The target was high mobility group protein B2 from Folsomia candida: MGKNTDPDAPKRPLSAFFLFSGEMRPKIRKENPGLSLGEMGKELGKRWASIDAASKKKYEKTAAAAKLEYQEKMAKYKGTKSSPAKGRRKIE

The starting design was a nanobody, numbered sequentially along its chain: EVQLVESGGGLVQAGGSLRLSCVASGINISNYGLAWYRQPPGNERDWVATIVGSVTLYADSVKGRFTVSRDNAKNTLYLQMNSLEPEDTATYYCWDYYDDIWGQGTLVTVSS

This is the structural model for those sequences.
């Protein structure tokens, strides 16, 4: 996976899990000082798997809205800019 | 190089308002997911708000009082803080989700 260096290129939307992680990481740190990165990742995944439906829907709605905006921006970006020669995988 | 520089902090009385700024360089904030965090004295950083495109999320403790916005022409993220309480006292940081870059922080002190 290559890094897109075009500053005008839209950034990939943040996933619902990433949004959840941003809010939850400080809370987990307070409850469990000294967790390693790996331990933090496991704890985030565990809490995400057991999250209540209402809270999960909050993050999913936010991520879905961000994804729609990304798709709209990407369509405009492709229509107004020369793309790099690198292609996506063609066989699917 | 990506840099984030916060400003606008200071001393304010409870019930007051303050607007923080985060000036970005090396990125185009209109295409970025950005967040505000705060670190109360002697505590860990807490998440405050996130903005991705036009979509925002707020911590429950600040909903209705704080508003995130941005000015794409100035490449600046704002945090408008109203109805401030002593518990809002903290160093406020802006954060770049994609590059994992923090600003230096700006201190907000809310006196009772």
């Amino acid at each position: 996976m290559g890094k897109n260096t075009d500053p005008d290129a839209p950034k990939r939307p943040l996933s619902a899990f990433f949004l959840f992680s941003g809010e939850m990481r400080p809370k987990i740190r307070k409850e469990n000082p000294g967790l390693s990165l790996g331990e933090m990742g496991k704890e985030l995944g565990k809490r995400w798997a057991s999250i209540d439906a209402a809270s999960k829907k909050k993050y999913e709605k936010t991520a879905a809205a961000a994804k729609l905006e990304y798709q709209e921006k990407m369509a405009k970006y492709k229509g107004t800019k020369s793309s790099p020669a690198k292609g996506r995988r063609k066989i699917e | 190089e990506v840099q984030l520089v916060e400003s606008g902090g200071g001393l304010v009385q409870a019930g007051g308002s303050l607007r923080l700024s985060c000036v970005a360089s090396g990125i185009n904030i209109s295409n970025y997911g950005l967040a505000w965090y705060r670190q109360p004295p002697g505590n860990e950083r807490d998440w405050v708000a996130t903005i991705v495109g036009s979509v925002t999320l707020y911590a429950d403790s600040v909903k209705g009082r704080f508003t995130v916005s941005r000015d794409n022409a100035k490449n600046t993220l704002y945090l408008q803080m109203n109805s401030l309480e002593p518990e809002d006292t903290a160093t406020y940081y802006c954060w770049d989700y994609y590059d994992d870059i923090w600003g230096q922080g700006t201190l907000v002190t809310v006196s009772s």

All structures and outcomes described here come from computed predictions of the interface, not from measurements.

In trial 1, the Tyr32→Asn/Tyr97→Phe variant was predicted to bind more loosely than the starting design. Binder Tyr32 had lain against target Lys11, and Tyr97 against target Leu14. The variant could not be placed reliably, so its contacts were unknown. Asparagine may have offered too little surface to the lysine's aliphatic stem, but the substitutions were not tested separately.

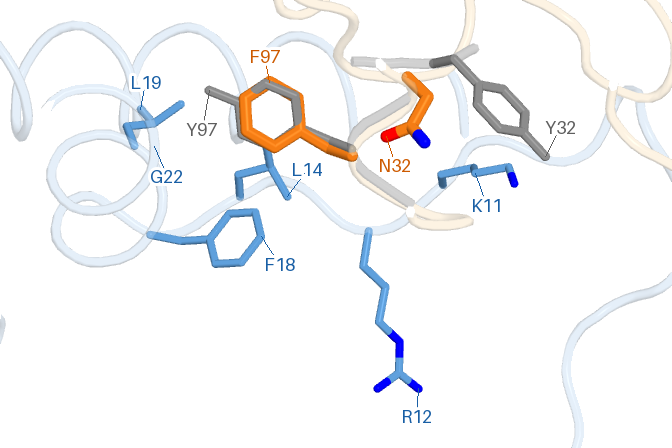
Tyr32→Asn/Tyr97→Phe near target Lys11, Leu14 and Phe18, with old side chains gray, new ones orange and target residues blue. Throughout, dashed lines are the polar contacts of just the one model drawn; only those that persist from model to model count as bonds in the text.

In trial 2, the Ser54→Thr/Leu57→Asp change appeared to hurt predicted binding severely. Binder Ser54 had hydrogen-bonded to target Glu69, while Leu57 had rested among target Leu19, Lys58 and Thr62. No dependable complex emerged. One plausible cost was stripping water from a carboxylate at a site previously filled by a hydrocarbon side chain.

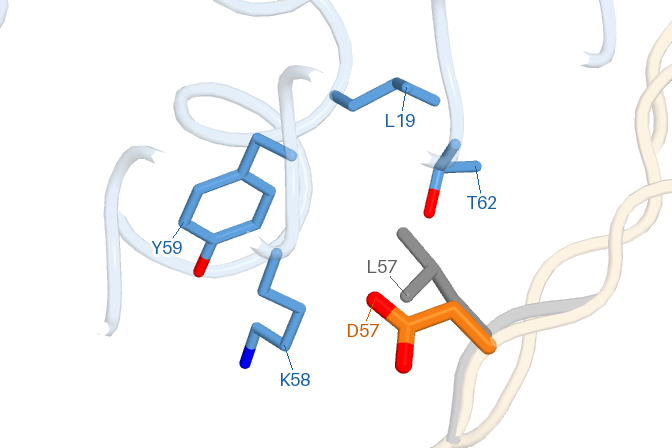
Leu57→Asp, overlaid on the earlier pose, with target Leu19, Lys58, Tyr59 and Thr62.

In trial 3, given Tyr32→Trp/Val52→Gly, modelled binding dropped. Binder Val52, in CDR2, had bridged target Leu14 and Ala66. Glycine would remove that packing and loosen the backbone, and tryptophan might fit poorly beside target Lys11, although the variant's position was too uncertain to confirm either idea.

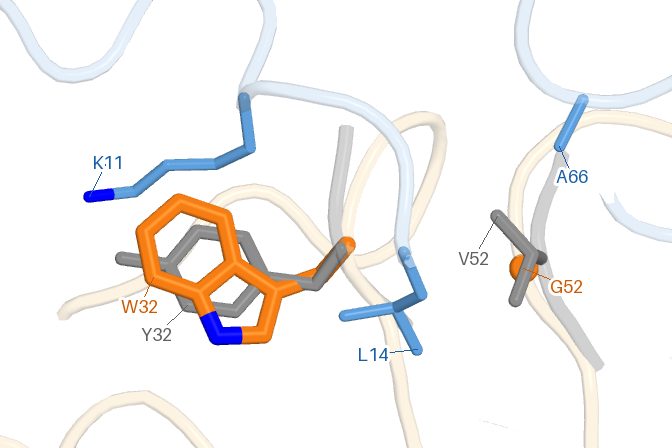
Tyr32→Trp/Val52→Gly, overlaid on the earlier pose, with target Lys11, Leu14 and Ala66.

In trial 4, Asn28→Leu/Val55→Met gave a binder expected to be far looser than the starting design. Binder Asn28 had only grazed target Pro7 and Asp8, whereas Val55 had sat against Thr62 and Ala65 on a target helix. Without a trustworthy model of the variant, the contacts did not explain so large a loss.

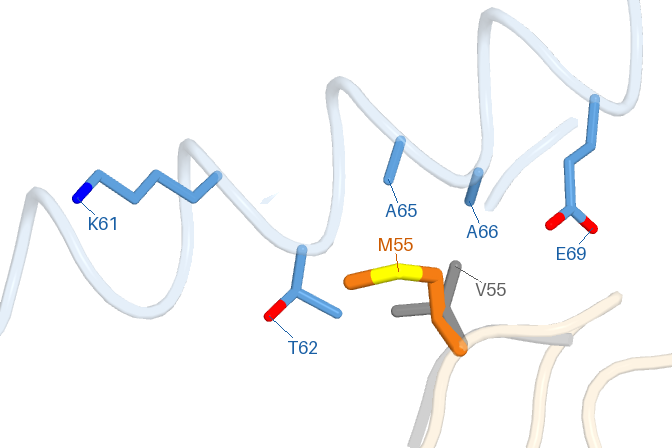
Val55→Met, overlaid on the earlier pose, with target Thr62, Ala65 and Glu69.

In trial 5, the Asn28→Arg/Val52→Leu change seemed to weaken computed binding. The binding mode was unresolved, leaving no evidence that the new arginine paired with target Asp8. Leucine kept binder position 52 hydrophobic, but its longer shape may have suited the space between target Leu14 and Ala66 less well than valine.

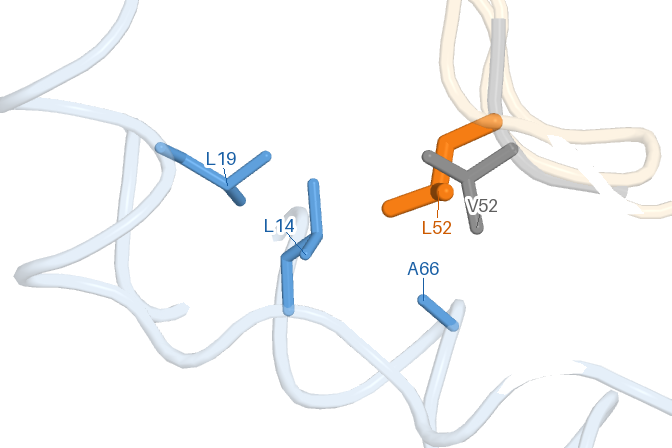
Val52→Leu with target Leu14, Leu19 and Ala66.

In trial 6, with Val55→Tyr/Leu57→Lys, predicted binding fell sharply, and the starting design remained the best design so far. No reliable arrangement was found. Lysine would bring a positive charge to a site bordered by target Leu19 and Lys58, and tyrosine may have crowded target Thr62 and Ala65, where valine had fitted.

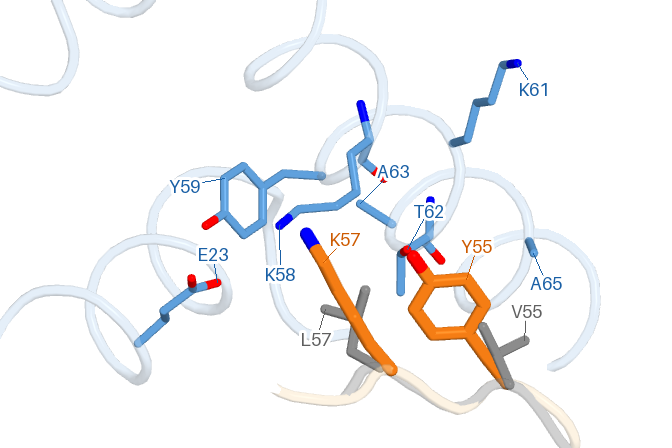
Val55→Tyr/Leu57→Lys, overlaid on the earlier pose, with target Lys58, Tyr59, Thr62 and Ala65.

In trial 7, the Gly53→Leu/Val55→His variant was predicted to bind far more tightly than the starting design. Binder Gly53 had scarcely reached target Glu69 and Lys73; leucine packed against both and against target Tyr70. His55 exchanged valine's contact with target Thr62 for Ala66, retained Ala65 and hydrogen-bonded to Glu69. CDR2 thus covered more of the helix and added a polar interaction, either of which could explain the gain. Both substitutions were carried forward.

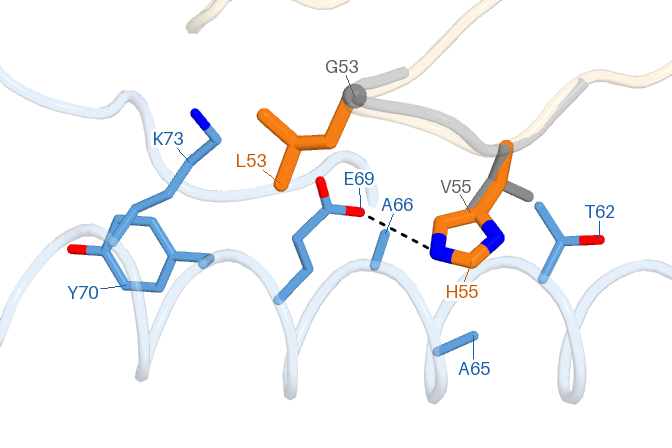
Gly53→Leu/Val55→His with target Ala65, Ala66, Glu69, Tyr70 and Lys73.

In trial 8, the Asn28→Tyr/Tyr97→Trp change appeared to impair modelled binding relative to the best design so far. Binder Asn28, which now hydrogen-bonded to target Asp8, gave way to a ring lying against target Pro7. Trp97 kept the contact with target Leu14 and reached Phe18. The lost hydrogen bond or the bulk of the indole may have outweighed the extra packing.

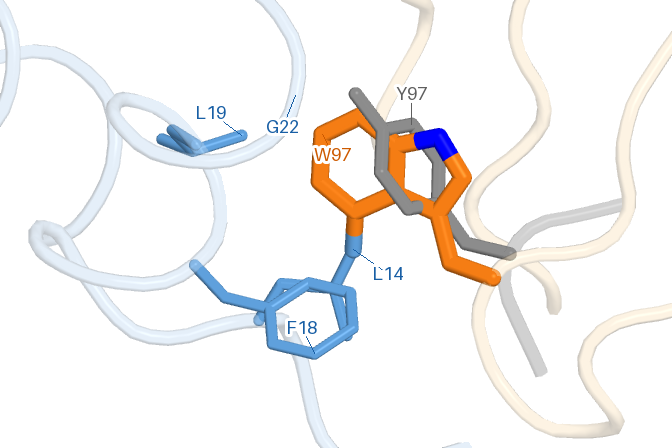
Tyr97→Trp with target Leu14, Phe18, Leu19 and Gly22.

In trial 9, given Leu53→Thr/Tyr98→Asn, computed binding dropped steeply. Binder Tyr98, in CDR3, had contacted target Lys11 and Leu14 and hydrogen-bonded to the backbone of target Arg12, while Leu53 had covered target Glu69, Tyr70 and Lys73. The variant had no credible placement; smaller polar side chains probably weakened both patches at once.

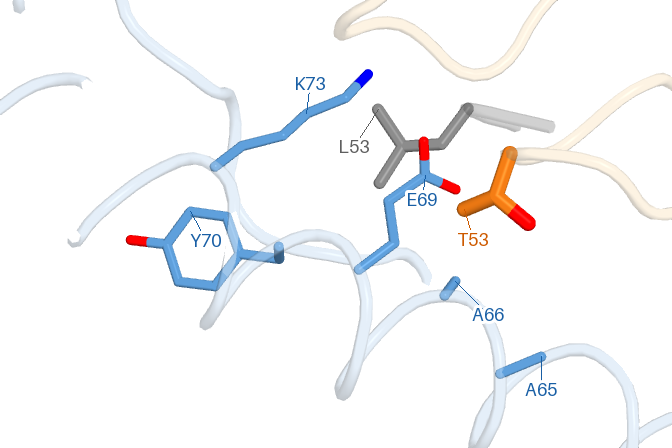
Leu53→Thr with target Glu69, Tyr70 and Lys73.

In trial 10, Leu57→Ile/Tyr97→Met yielded a binder expected to be looser than the best design so far. Ile57 retained target Tyr59 and Thr62 but lost leucine's contacts with Leu19 and Lys58. Met97 touched target Phe18 as well as Leu14. Reduced packing at binder position 57, or the cost of ordering a flexible methionine, could have been responsible.

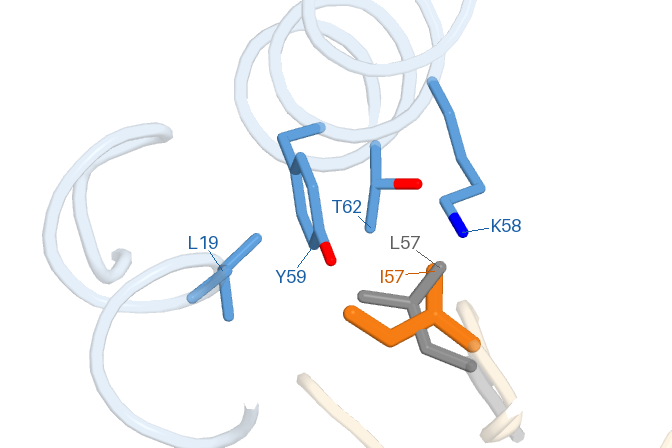
Leu57→Ile with target Leu19, Lys58, Tyr59 and Thr62.

In trial 11, the Tyr97→Val/Asp99→Glu change seemed to help predicted binding. Binder Val97 met target Leu14 and Phe18, where tyrosine had met only Leu14. Glu99 brushed target Lys11, whereas aspartate had made no lasting contact. Since tryptophan and methionine had also reached Phe18, that contact alone was an insufficient explanation; valine's compact shape or a weak attraction between glutamate and lysine may have contributed. Both substitutions were retained.

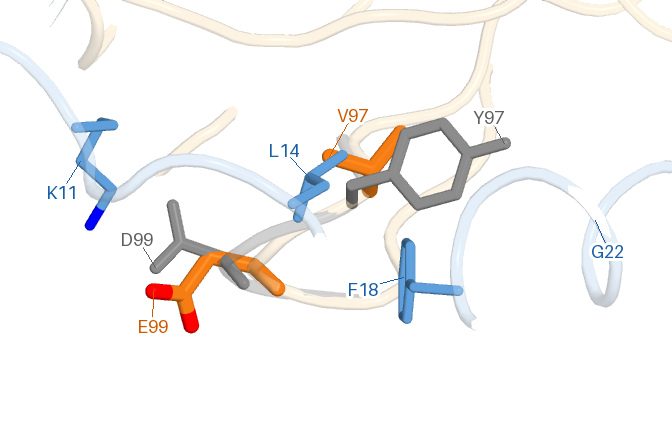
Tyr97→Val/Asp99→Glu with target Lys11, Leu14 and Phe18.

In trial 12, with Asn31→Ser/Tyr32→Gln, modelled binding declined greatly. Binder Asn31 had fastened CDR1 to a target loop, lying along Ala9 and Pro10, hydrogen-bonding to the Asp8 backbone and pairing its own backbone with that of Lys11. The variant could not be positioned with confidence. Serine may have been too short to reach target Asp8, and glutamine lacked the ring that had rested on target Lys11.

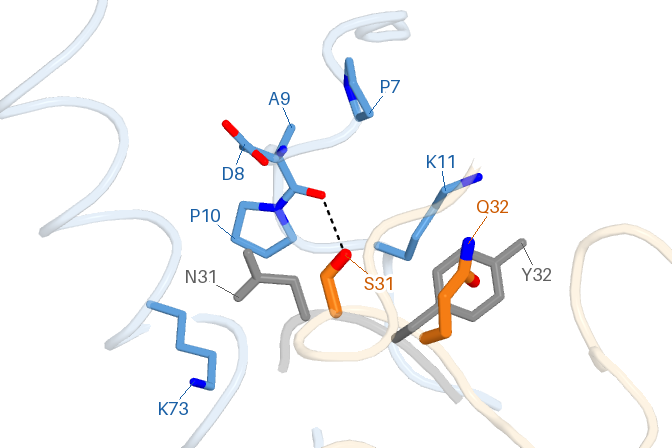
Asn31→Ser/Tyr32→Gln with target Asp8, Ala9, Pro10 and Lys11.

In trial 13, the Ser30→Asp/Leu57→Ile variant was predicted to be tighter than the best design so far. Binder Ser30 had only skimmed target Lys73, whereas aspartate formed a salt bridge with it. Ile57 lost target Leu19 but held Lys58, Tyr59 and Thr62. Elsewhere, binder Asn31 gained a hydrogen bond to the target Pro7 backbone, and binder Asn28 lost its bond to target Asp8. Because Leu57→Ile had accompanied a loss in trial 10, the salt bridge was the likelier source of the gain, though it was not isolated. Both substitutions were carried forward.

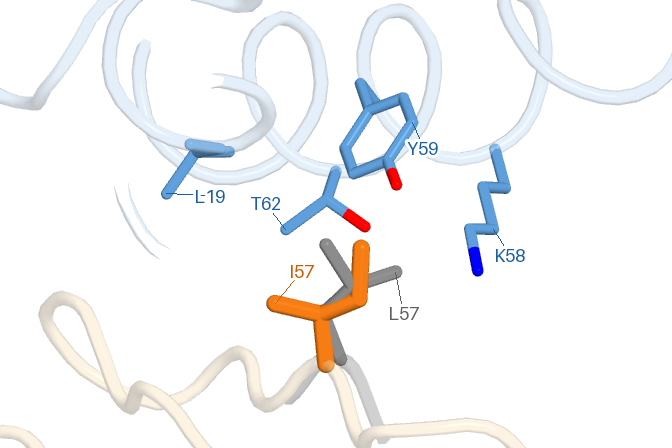
Leu57→Ile beside target Leu19, Lys58, Tyr59 and Thr62.

In trial 14, the Leu53→Thr/Ile57→Val change appeared to damage computed binding badly. Binder Thr53 hydrogen-bonded to target Glu69 but no longer reached Tyr70 or Lys73, while Val57 kept isoleucine's partners. In CDR1, Asn28 lost contact with target Pro7, and Asn31 lost its bond to that residue and its packing against target Ala9. The new hydrogen bond apparently could not make up for the reduced coverage.

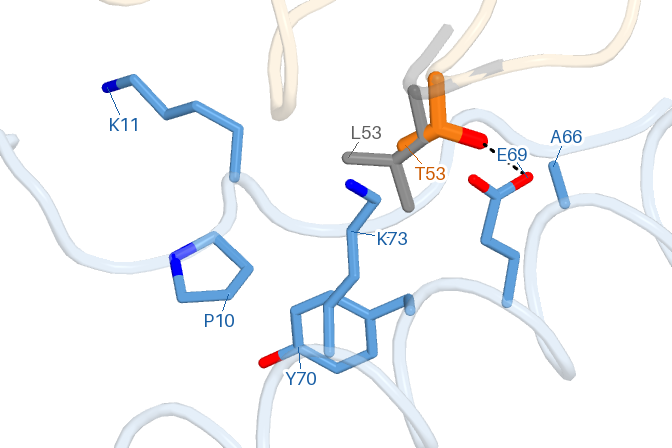
Leu53→Thr beside target Ala66, Glu69, Tyr70 and Lys73.

In trial 15, given Leu53→Gly/His55→Gly, expected binding fell far below that of the best design so far. The substitutions removed side chains that had lain along the target helix from Ala65 to Lys73, including the histidine that hydrogen-bonded to target Glu69 and the Ala65 backbone. No convincing complex was obtained, consistent with lost packing and a more flexible CDR2.

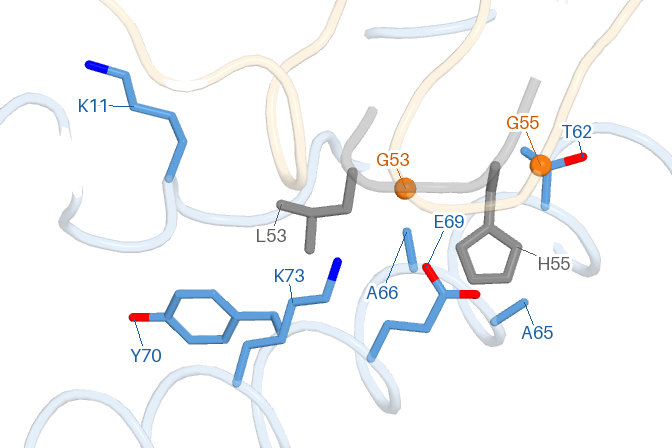
Leu53→Gly/His55→Gly with target Ala65, Ala66, Glu69, Tyr70 and Lys73.

In trial 16, Asp30→Thr/Val97→Ile produced a binder modelled as looser than the best design so far. Binder Thr30 made a backbone hydrogen bond to target Lys73 in place of the salt bridge, and Ile97 touched target Leu14 and Phe18 just as valine had. Loss of the charge pair was the more visible cause, although isoleucine's added bulk could not be excluded.

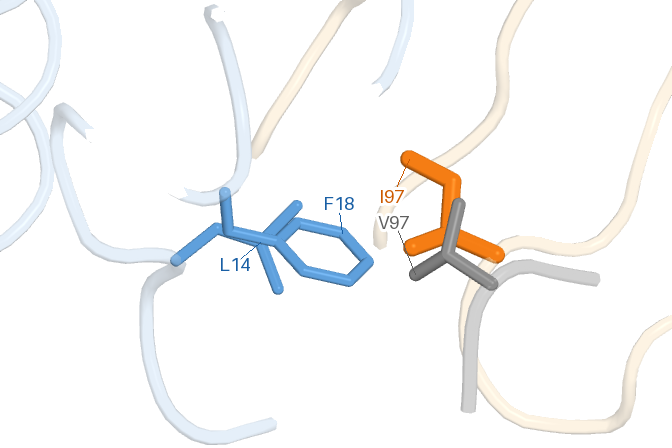
Val97→Ile with target Leu14 and Phe18.

In trial 17, the Tyr32→Ile/Tyr98→Phe change seemed to hurt predicted binding greatly. Both binder tyrosines had lain against target Lys11, and Tyr98 had also hydrogen-bonded to the target Arg12 backbone. Phenylalanine lacks the hydroxyl for such a bond, and isoleucine lacks a flat aromatic face. Either could have mattered, but the variant's geometry remained undetermined.

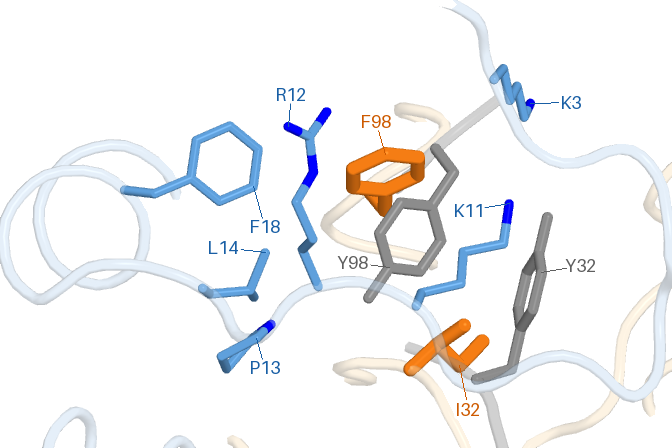
Tyr32→Ile/Tyr98→Phe with target Lys11, Arg12, Pro13 and Leu14.

The best design overall came from trial 13, carried Ser30→Asp/Gly53→Leu/Val55→His/Leu57→Ile/Tyr97→Val/Asp99→Glu, and was predicted to bind far better than the start, with a confidently modelled interface: EVQLVESGGGLVQAGGSLRLSCVASGINIDNYGLAWYRQPPGNERDWVATIVLSHTIYADSVKGRFTVSRDNAKNTLYLQMNSLEPEDTATYYCWDVYEDIWGQGTLVTVSS

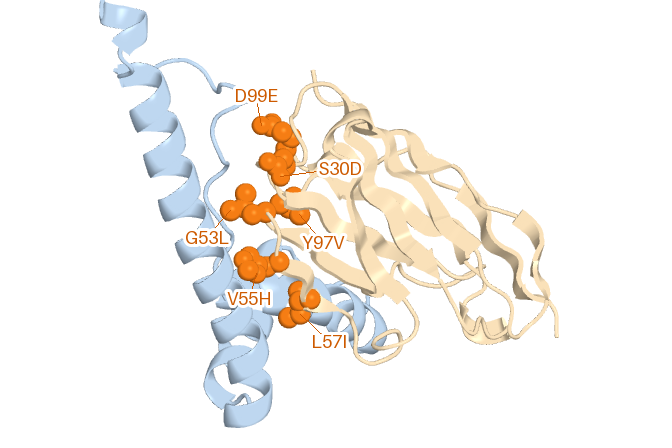
The whole final complex, with the target pale blue, the binder pale orange and side chains differing from the start as orange spheres.

Overall, the predictions favored a binder that held both the target helix from Lys58 to Lys73 and the target loop from Pro7 to Leu14. Along the helix, they favored leucine at binder position 53 for broad packing, Ser54 and His55 for hydrogen bonds to target Glu69, valine at 52, leucine or isoleucine at 57, and aspartate at 30 opposite target Lys73. Along the loop, they favored binder Asn31 and Tyr98 for bonds to the target backbone, Tyr32 against target Lys11, and a compact valine at 97 against target Leu14 and nearby Phe18. Binder framework residues Tyr37, Glu44, Trp47 and Asp60 also made contacts but were never varied.

The predictions disfavored charge at binder position 57, glycine or threonine at 53, and replacement of binder Asn28, Asn31, Tyr32, Val52 or Tyr98 by any of the residues tried. Because every trial paired two substitutions, these preferences were inferred from combinations rather than established position by position.